Design review: a two-helix minibinder on a Nudix hydrolase

The target is a Nudix hydrolase from Methanobacteriales, possibly one domain of a longer protein. Nudix enzymes typically cleave nucleoside diphosphates linked to another group.

Target sequence: MINNVFGLAVRVLLSDEEGKILILKRSTHSKTNPGKWELPGGKVDQGESFDQALIREVFEETKLKIYLEHVVGVSEQNLHLIRAVHIIMSGKVMDGELNLSKEHEGYAWVYFENLPEYPLADWLEYFVNQQMQLIKQEQAENNDNPSSKSIEPWLNSLKDSLDKFRKN

The binder is a 63-residue minibinder, two helices joined by a short loop.

Starting binder sequence: MLSEEEKKILAKAKIIYPSAERSIRILEEVKKQNPPYAEDIQRVIRQVEKDLAMAEEIIAQFQ

Nothing here was tested at the bench: structures and outcomes alike are computed by a prediction model.

The site has two greasy areas. One combines target strand residues Phe6, Leu8, Val85 and Ile87 with Phe50 and Val71; the other lies on helices near the target's C-terminus, around Leu158, Leu162 and Phe165. Charged Glu76 and Glu138 sit among them. In the starting model, binder helix 1 spans both areas, with Ile26 and Val30 on the strands and Ile9 at Phe165. The loop brings Tyr37 to Phe50, and helix 2 adds Ile41, Val44, Met54 and Ile58. Each round makes substitutions in the working design, the best version so far.

Round 1. The substitutions are valine 44 to isoleucine and glutamate 57 to threonine, both in helix 2. The pair versus the working design: predicted equivalent. Val44 lies against target Val71 and Ile87; Ile44 keeps both and adds Phe50. Glu57 only grazes target Arg166, and Thr57 has no steady partner. The larger side chain probably fits an already greasy pocket without adding much. The working design stays unchanged.

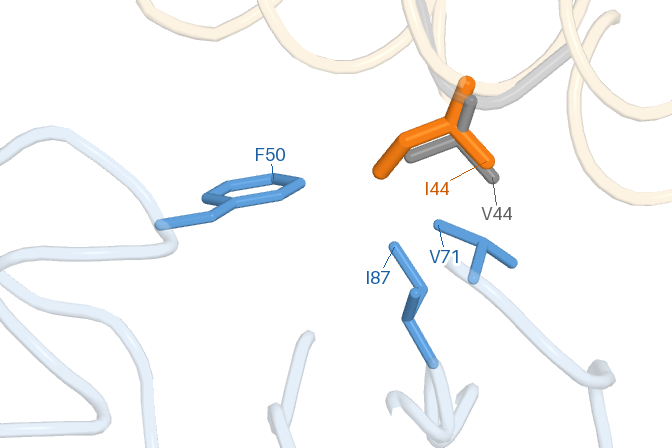
Valine 44 to isoleucine, with the old side chain gray, the new one orange and target Phe50, Val71 and Ile87 blue. Here and below, any dashes link polar atoms that lie close in one sampled model; the description keeps to bonds found in a majority of the models.

Round 2. Helix 1 takes glutamate 5 to arginine and glutamate 29 to leucine. What the pair produces, where the target is concerned, is weaker predicted binding. Glu5 has only a marginal contact with target Phe165, while Glu29 rests on target Phe6. Neither replacement settles into a reliable position, so the contacts do not explain the loss or divide it between the two. Neither is kept.

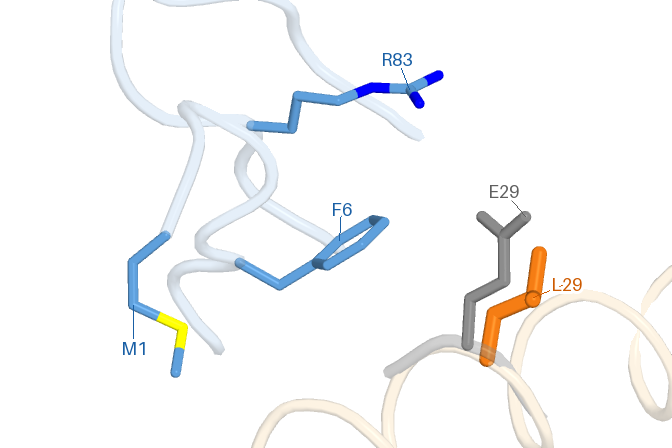
Glutamate 29 to leucine, near target Met1, Phe6 and Arg83.

Round 3. Isoleucine 15 to leucine joins glutamine 33 to serine, both in helix 1. Together they seem to diminish predicted affinity. Ile15 touches target Leu134; in a shifted pose, Leu15 meets Val72 instead, and its backbone hydrogen-bonds to Gln131. Gln33 touches Phe6 and its side chain hydrogen-bonds to the backbone of Asn4 and Phe6; Ser33 keeps the contact but only the Asn4 bond. Serine's shorter reach may contribute, though the shift blurs the cause. Both are dropped.

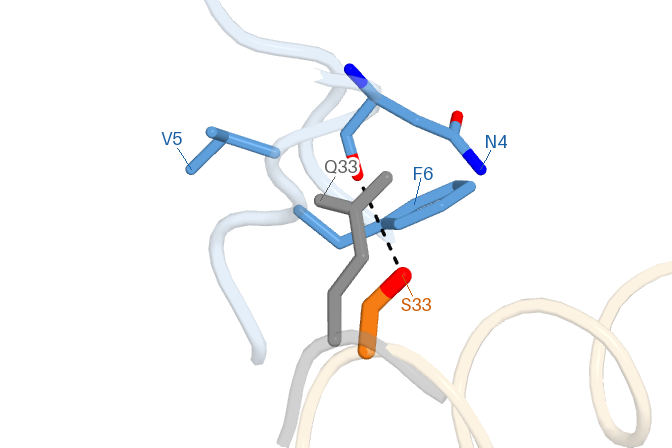
Glutamine 33 to serine, beside target Asn4, Val5 and Phe6.

Round 4. This round brings isoleucine 26 to aspartate and glutamate 29 to arginine, one helical turn apart. Against the target, the double variant is predicted to perform far worse than the working design. Ile26 lies against target Glu76 and Val85, and Glu29 against Phe6. The new side chains have no dependable placement, but a negative charge beside Glu76 and Val85 is plausibly unwelcome. The working design stands.

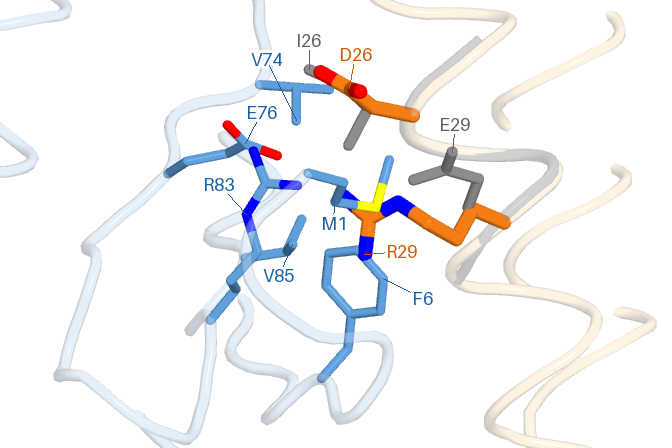
Isoleucine 26 to aspartate and glutamate 29 to arginine, laid onto the earlier design's pose, with target Met1, Phe6, Val74, Glu76, Arg83 and Val85.

Round 5. Isoleucine 26 to asparagine is combined with glutamine 47 to valine in helix 2. In silico, the pair should lower affinity for the target by a large margin. Ile26 again starts against Glu76 and Val85; Gln47 touches target Val71 and hydrogen-bonds to its backbone. Neither new side chain is placed reliably. Asparagine is uncharged, so polarity alone may be a poor match for Val85, though valine 47 may share the blame. Neither advances.

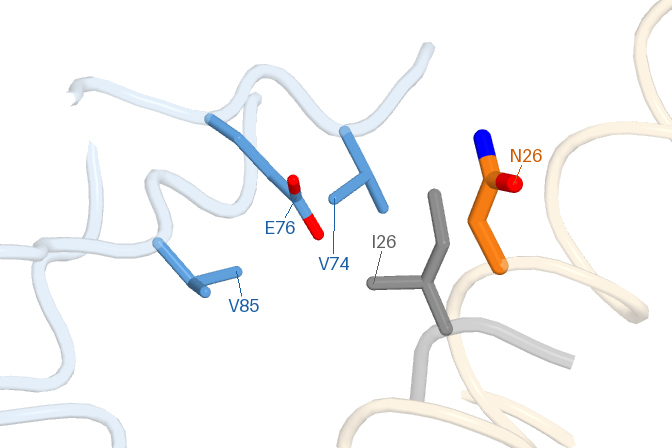
Isoleucine 26 to asparagine, by target Val74, Glu76 and Val85.

Round 6. Neighbors change in helix 1: arginine 22 to glutamate and serine 23 to alanine. Per the run, the pair appears to compromise predicted binding. Arg22 forms a salt bridge with target Glu76, and Ser23 touches Val74. The new positions are uncertain, but reversing the charge at 22 would be expected to replace attraction to Glu76 with repulsion. Alanine's share cannot be separated. Both original residues remain.

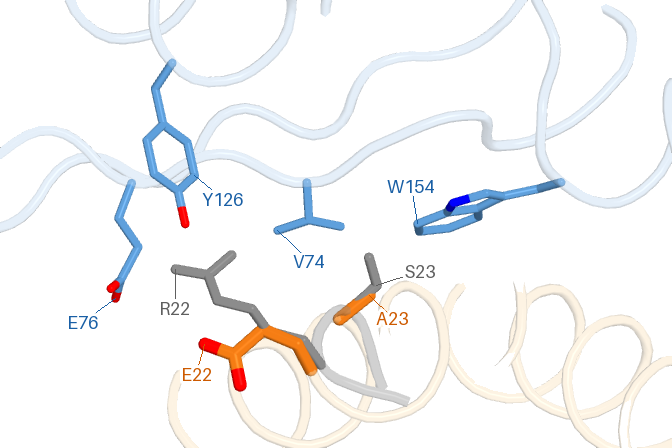
Arginine 22 to glutamate and serine 23 to alanine, near target Val74, Glu76, Tyr126 and Trp154.

Round 7. Helix 1 receives isoleucine 16 to threonine and glutamine 33 to asparagine. The pair versus the working design: predicted stronger. Thr16 keeps Ile16's contact with target Leu158. Asn33 keeps Phe6 but loses Gln33's hydrogen bonds to the backbone of Asn4 and Phe6. The pose shifts, and Lys12 exchanges its salt bridge with Glu138 for contact with Pro153 and a hydrogen bond to the backbone of Asn156. These mixed changes do not clearly explain the gain. Both substitutions carry forward.

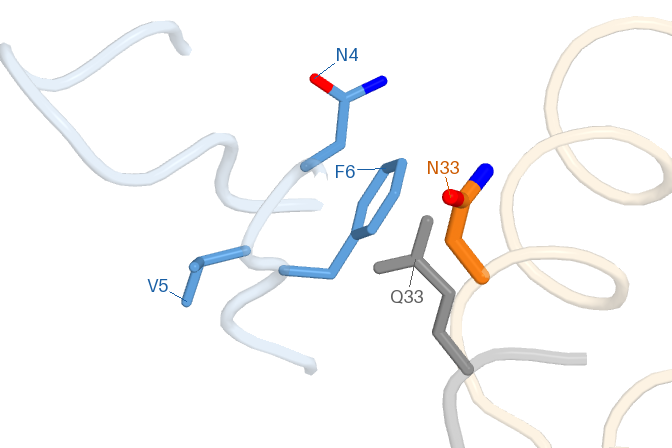
Glutamine 33 to asparagine, beside target Asn4, Val5 and Phe6.

Round 8. Arginine 22 to lysine is paired with valine 44 to alanine. What the two produce, where the target is concerned, is unaltered predicted binding. In the current pose Arg22 lies on target Gln130; Lys22 instead touches and hydrogen-bonds to Tyr126. Val44 rests on Phe50 and Val71, which Ala44 scarcely reaches. Keeping the positive charge at 22 may help offset the smaller side chain at 44. Neither is adopted.

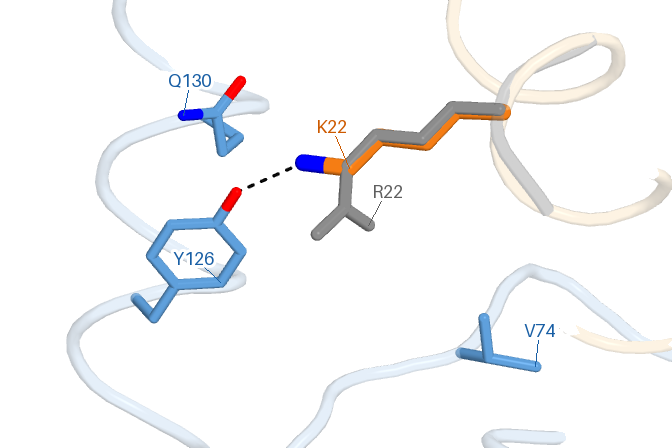
Arginine 22 to lysine, with target Val74, Tyr126 and Gln130.

Round 9. The loop takes asparagine 34 to leucine and proline 36 to glycine. Together they seem to enhance predicted affinity. Asn34 scarcely meets target Phe6, whereas Leu34 covers Phe6 and Leu8. Pro36 has no steady partner, and Gly36 only skirts Gln46. A nonpolar side chain facing two nonpolar ones is a reasonable explanation, although glycine's effect is not isolated. Both join the working design.

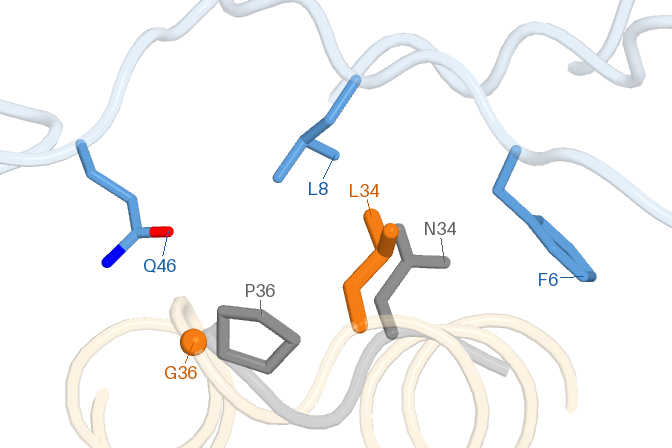
Asparagine 34 to leucine and proline 36 to glycine, near target Phe6, Leu8 and Gln46.

Round 10. Arginine 22 to aspartate comes with valine 30 to alanine. Against the target, this variant is predicted to perform far worse than the working design. Arg22 has a slight contact with target Gln130; Val30 lies on Phe6 and Val85. Neither replacement is confidently placed. Alanine offers less nonpolar surface and aspartate reverses a charge, so either could plausibly hurt. Both are discarded.

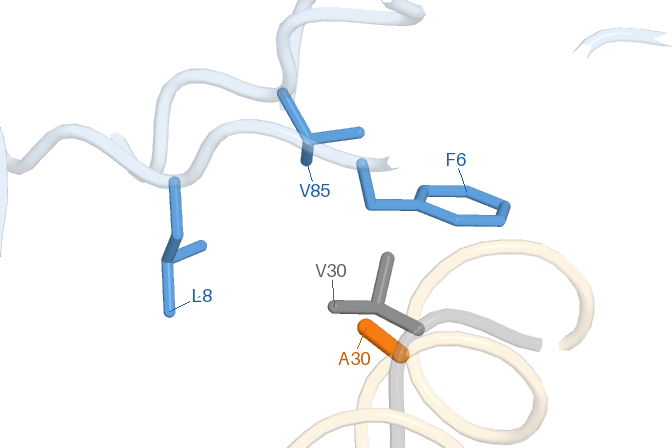
Valine 30 to alanine, laid onto the earlier design's pose, with target Phe6, Leu8 and Val85.

Round 11. Helix 1 changes at glutamate 6 to valine and isoleucine 15 to valine. In silico, the pair should lower affinity for the target severely. Yet Val6 still touches target Phe165, as Glu6 does, and Val15 keeps Ile15's contacts with Leu134, Ile135 and Glu138. The contacts therefore leave the size of the loss unexplained. The working design keeps Glu6 and Ile15.

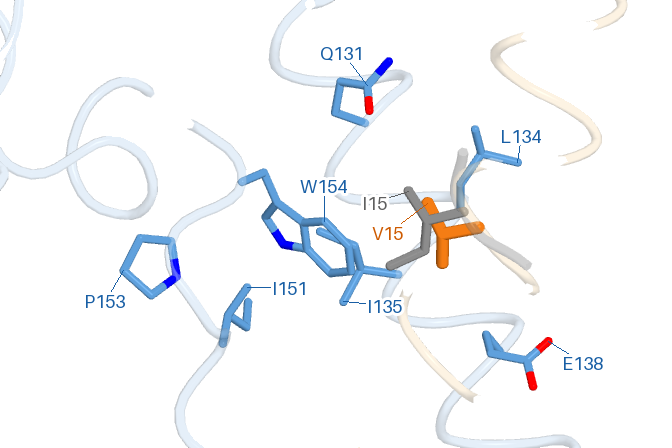
Isoleucine 15 to valine, amid target Gln131, Leu134, Ile135, Glu138, Ile151, Pro153 and Trp154.

Round 12. Isoleucine 15 to valine returns, now with leucine 34 to isoleucine. Per the run, the pair appears to compromise predicted binding. Val15 keeps target Leu134 and Ile135 but exchanges Glu138 for Trp154. Ile34 holds Phe6 and loses Leu8, which may reflect its different branching. The two effects remain entangled, and neither substitution stays.

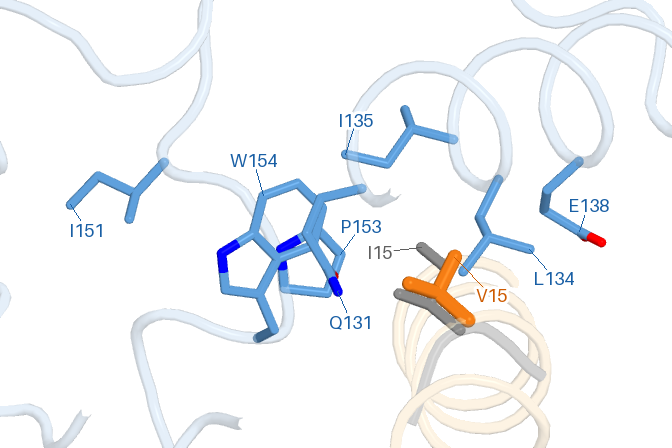
Isoleucine 15 to valine, this time alongside isoleucine 34, with target Gln131, Leu134, Ile135, Glu138, Ile151, Pro153 and Trp154.

Round 13. Lysine 14 to glutamine sits beside isoleucine 15 to tryptophan. The pair versus the working design: predicted much weaker. Gln14 hydrogen-bonds to target Glu138 and touches Trp154. Trp15 leaves Ile15's partners Leu134, Ile135 and Glu138 for a new set including Val72, Phe112 and Phe127. The pose moves, and Glu6 and Ile9 lose Phe165. Tryptophan's bulk probably forces some of this rearrangement. Neither is retained.

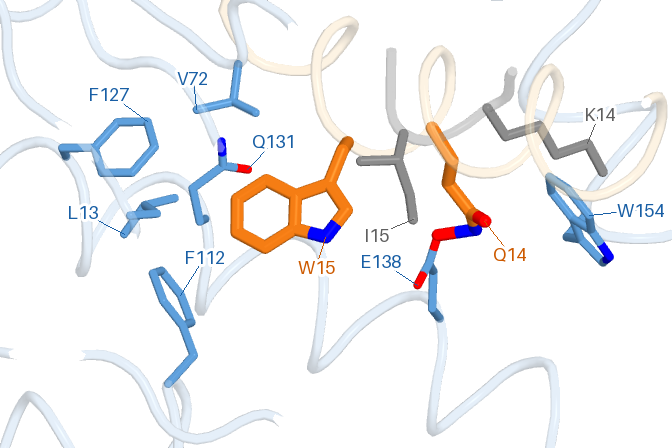
Lysine 14 to glutamine and isoleucine 15 to tryptophan, the old binder laid onto the new pose, with target Leu13, Val72, Phe112, Phe127, Gln131, Glu138 and Trp154.

Round 14. Lysine 12 to glutamine in helix 1 accompanies tyrosine 37 to phenylalanine in the loop. What they produce, where the target is concerned, is tighter predicted binding. Gln12 preserves Lys12's contacts with target Ile151 and Leu158 and its hydrogen bonds to Ser161 and the backbone of Asn156. Phe37 keeps the contacts with Leu8, Val44, Asp45, Gln46 and Phe50, but without a hydroxyl it gives up hydrogen bonds to the backbone of Val44 and Gln46. The contacts do not show where the gain arises. Both carry forward.

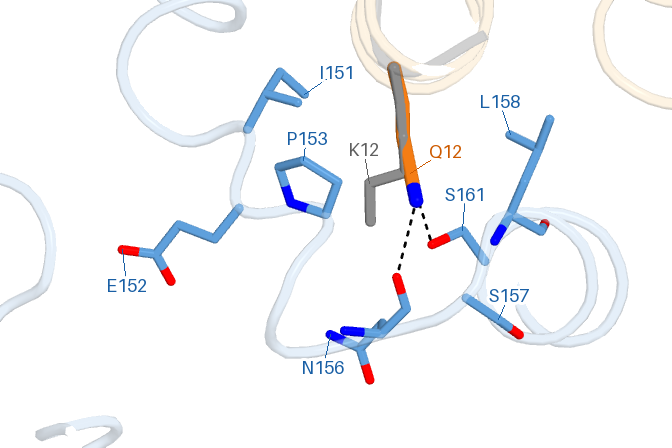
Lysine 12 to glutamine, near target Ile151, Glu152, Pro153, Asn156, Ser157, Leu158 and Ser161.

Round 15. Glutamine 12 to tyrosine meets methionine 54 to phenylalanine. The pair seems to diminish predicted affinity drastically. Tyr12 reaches target Leu158, Lys159 and Leu162 but loses Ile151 and both of Gln12's hydrogen bonds. Phe54 retains Leu162 and gains Phe165, but leaves Leu158 and Lys159. Two larger aromatic rings may crowd this area, as Glu5 and Glu6 also lose Phe165. Gln12 and Met54 stay.

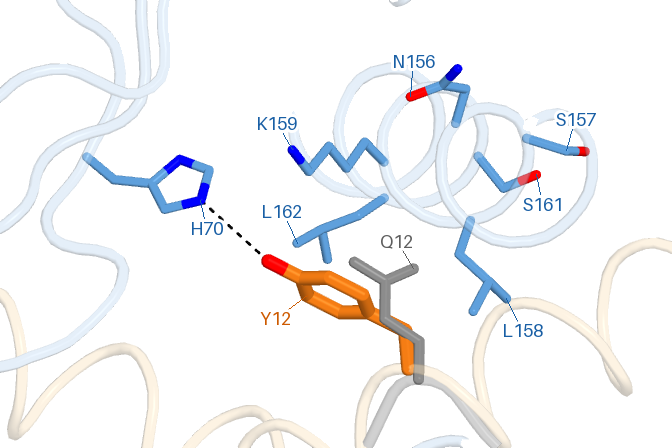
Glutamine 12 to tyrosine, around target His70, Asn156, Ser157, Leu158, Lys159, Ser161 and Leu162.

Round 16. Glutamate 29 to arginine is tried with aspartate 40 to glycine at helix 2. Against the target, the variant is predicted to perform on par with the working design. Glu29 touches target Phe6 and pairs with Arg83; Arg29 pairs with Glu76 but sits near like-charged Arg83. Gly40 retains only a trace of Asp40's contact with Phe50. One salt bridge plausibly compensates for the other. The working design is unchanged.

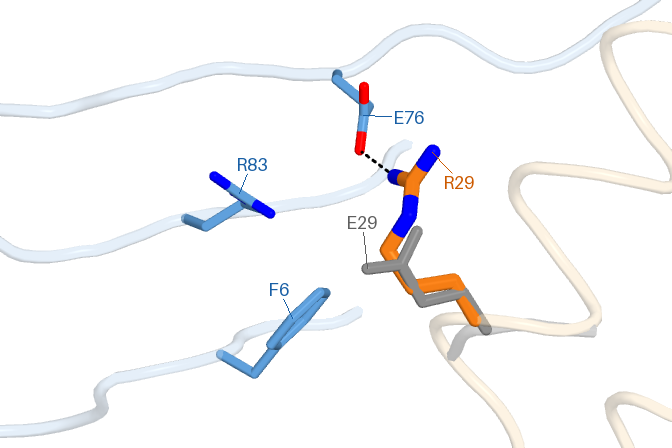
Glutamate 29 to arginine, between target Phe6, Glu76 and Arg83.

Round 17. Alanine 11 to asparagine and alanine 13 to tryptophan alter helix 1. In silico, the pair should lower affinity for the target dramatically. Ala11 touches target Glu138, while Asn11 only brushes Trp154. Trp13 keeps Leu158 and adds Leu162, but the pose shifts and Glu5, Glu6 and Ile9 all lose Phe165. Tryptophan is probably too bulky for a position occupied by alanine. Neither is kept.

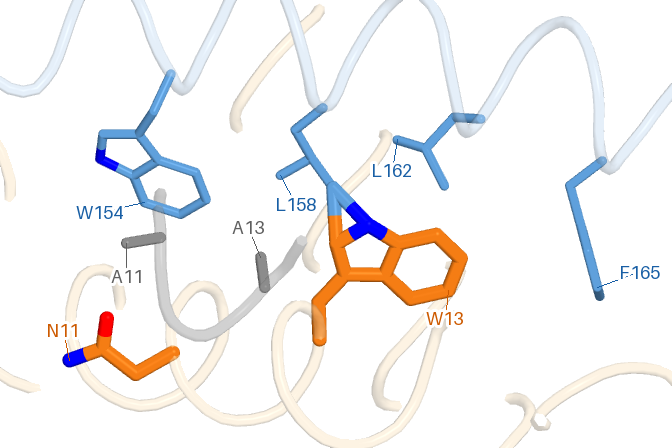
Alanine 11 to asparagine and alanine 13 to tryptophan, the old binder laid onto the new pose, with target Trp154, Leu158, Leu162 and Phe165.

The best design overall is the one from round 14, predicted to be far better than the start. It carries Gln12, Thr16, Asn33, Leu34, Gly36 and Phe37.

Final binder sequence: MLSEEEKKILAQAKITYPSAERSIRILEEVKKNLPGFAEDIQRVIRQVEKDLAMAEEIIAQFQ

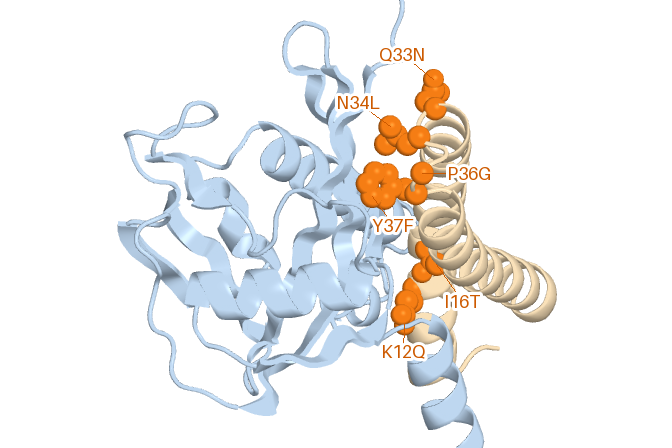
The whole final complex, with the target pale blue, the binder pale orange and side chains that differ from the start shown as orange spheres.

What this target wants, as far as the predictions favor anything, is a nonpolar ridge along helix 1 that continues through the loop. Keep isoleucine at 26, facing Val74 and Val85: both polar replacements come with large predicted losses, though never alone. Keep valine at 30, with the same caution. At 34, leucine covers Phe6 and Leu8; isoleucine appears in a weaker pair. At 37, an aromatic ring suits the pocket around Phe50, and the hydroxyl seems dispensable.

Position 15 favors isoleucine among the residues tried. Leucine, valine and tryptophan all occur in weaker variants, but always with a partner. Near Leu158, small Ala13 and Thr16 and flexible Met54 serve the final design; added aromatic bulk at 12, 13 or 54 accompanies severe losses. Gln12 offers both nonpolar contact and hydrogen bonding.

At 22, favor a positive charge: lysine is tolerated, while both acidic variants fare worse. Position 29 is less clear, since arginine appears once in a poor pair and once in a neutral one. Position 44 tolerates isoleucine or alanine in neutral pairs, so it looks like a place for modest variation. At 33, asparagine belongs to an improved pair and serine to a weaker one, but their partners differ. The next useful step is to test these substitutions singly.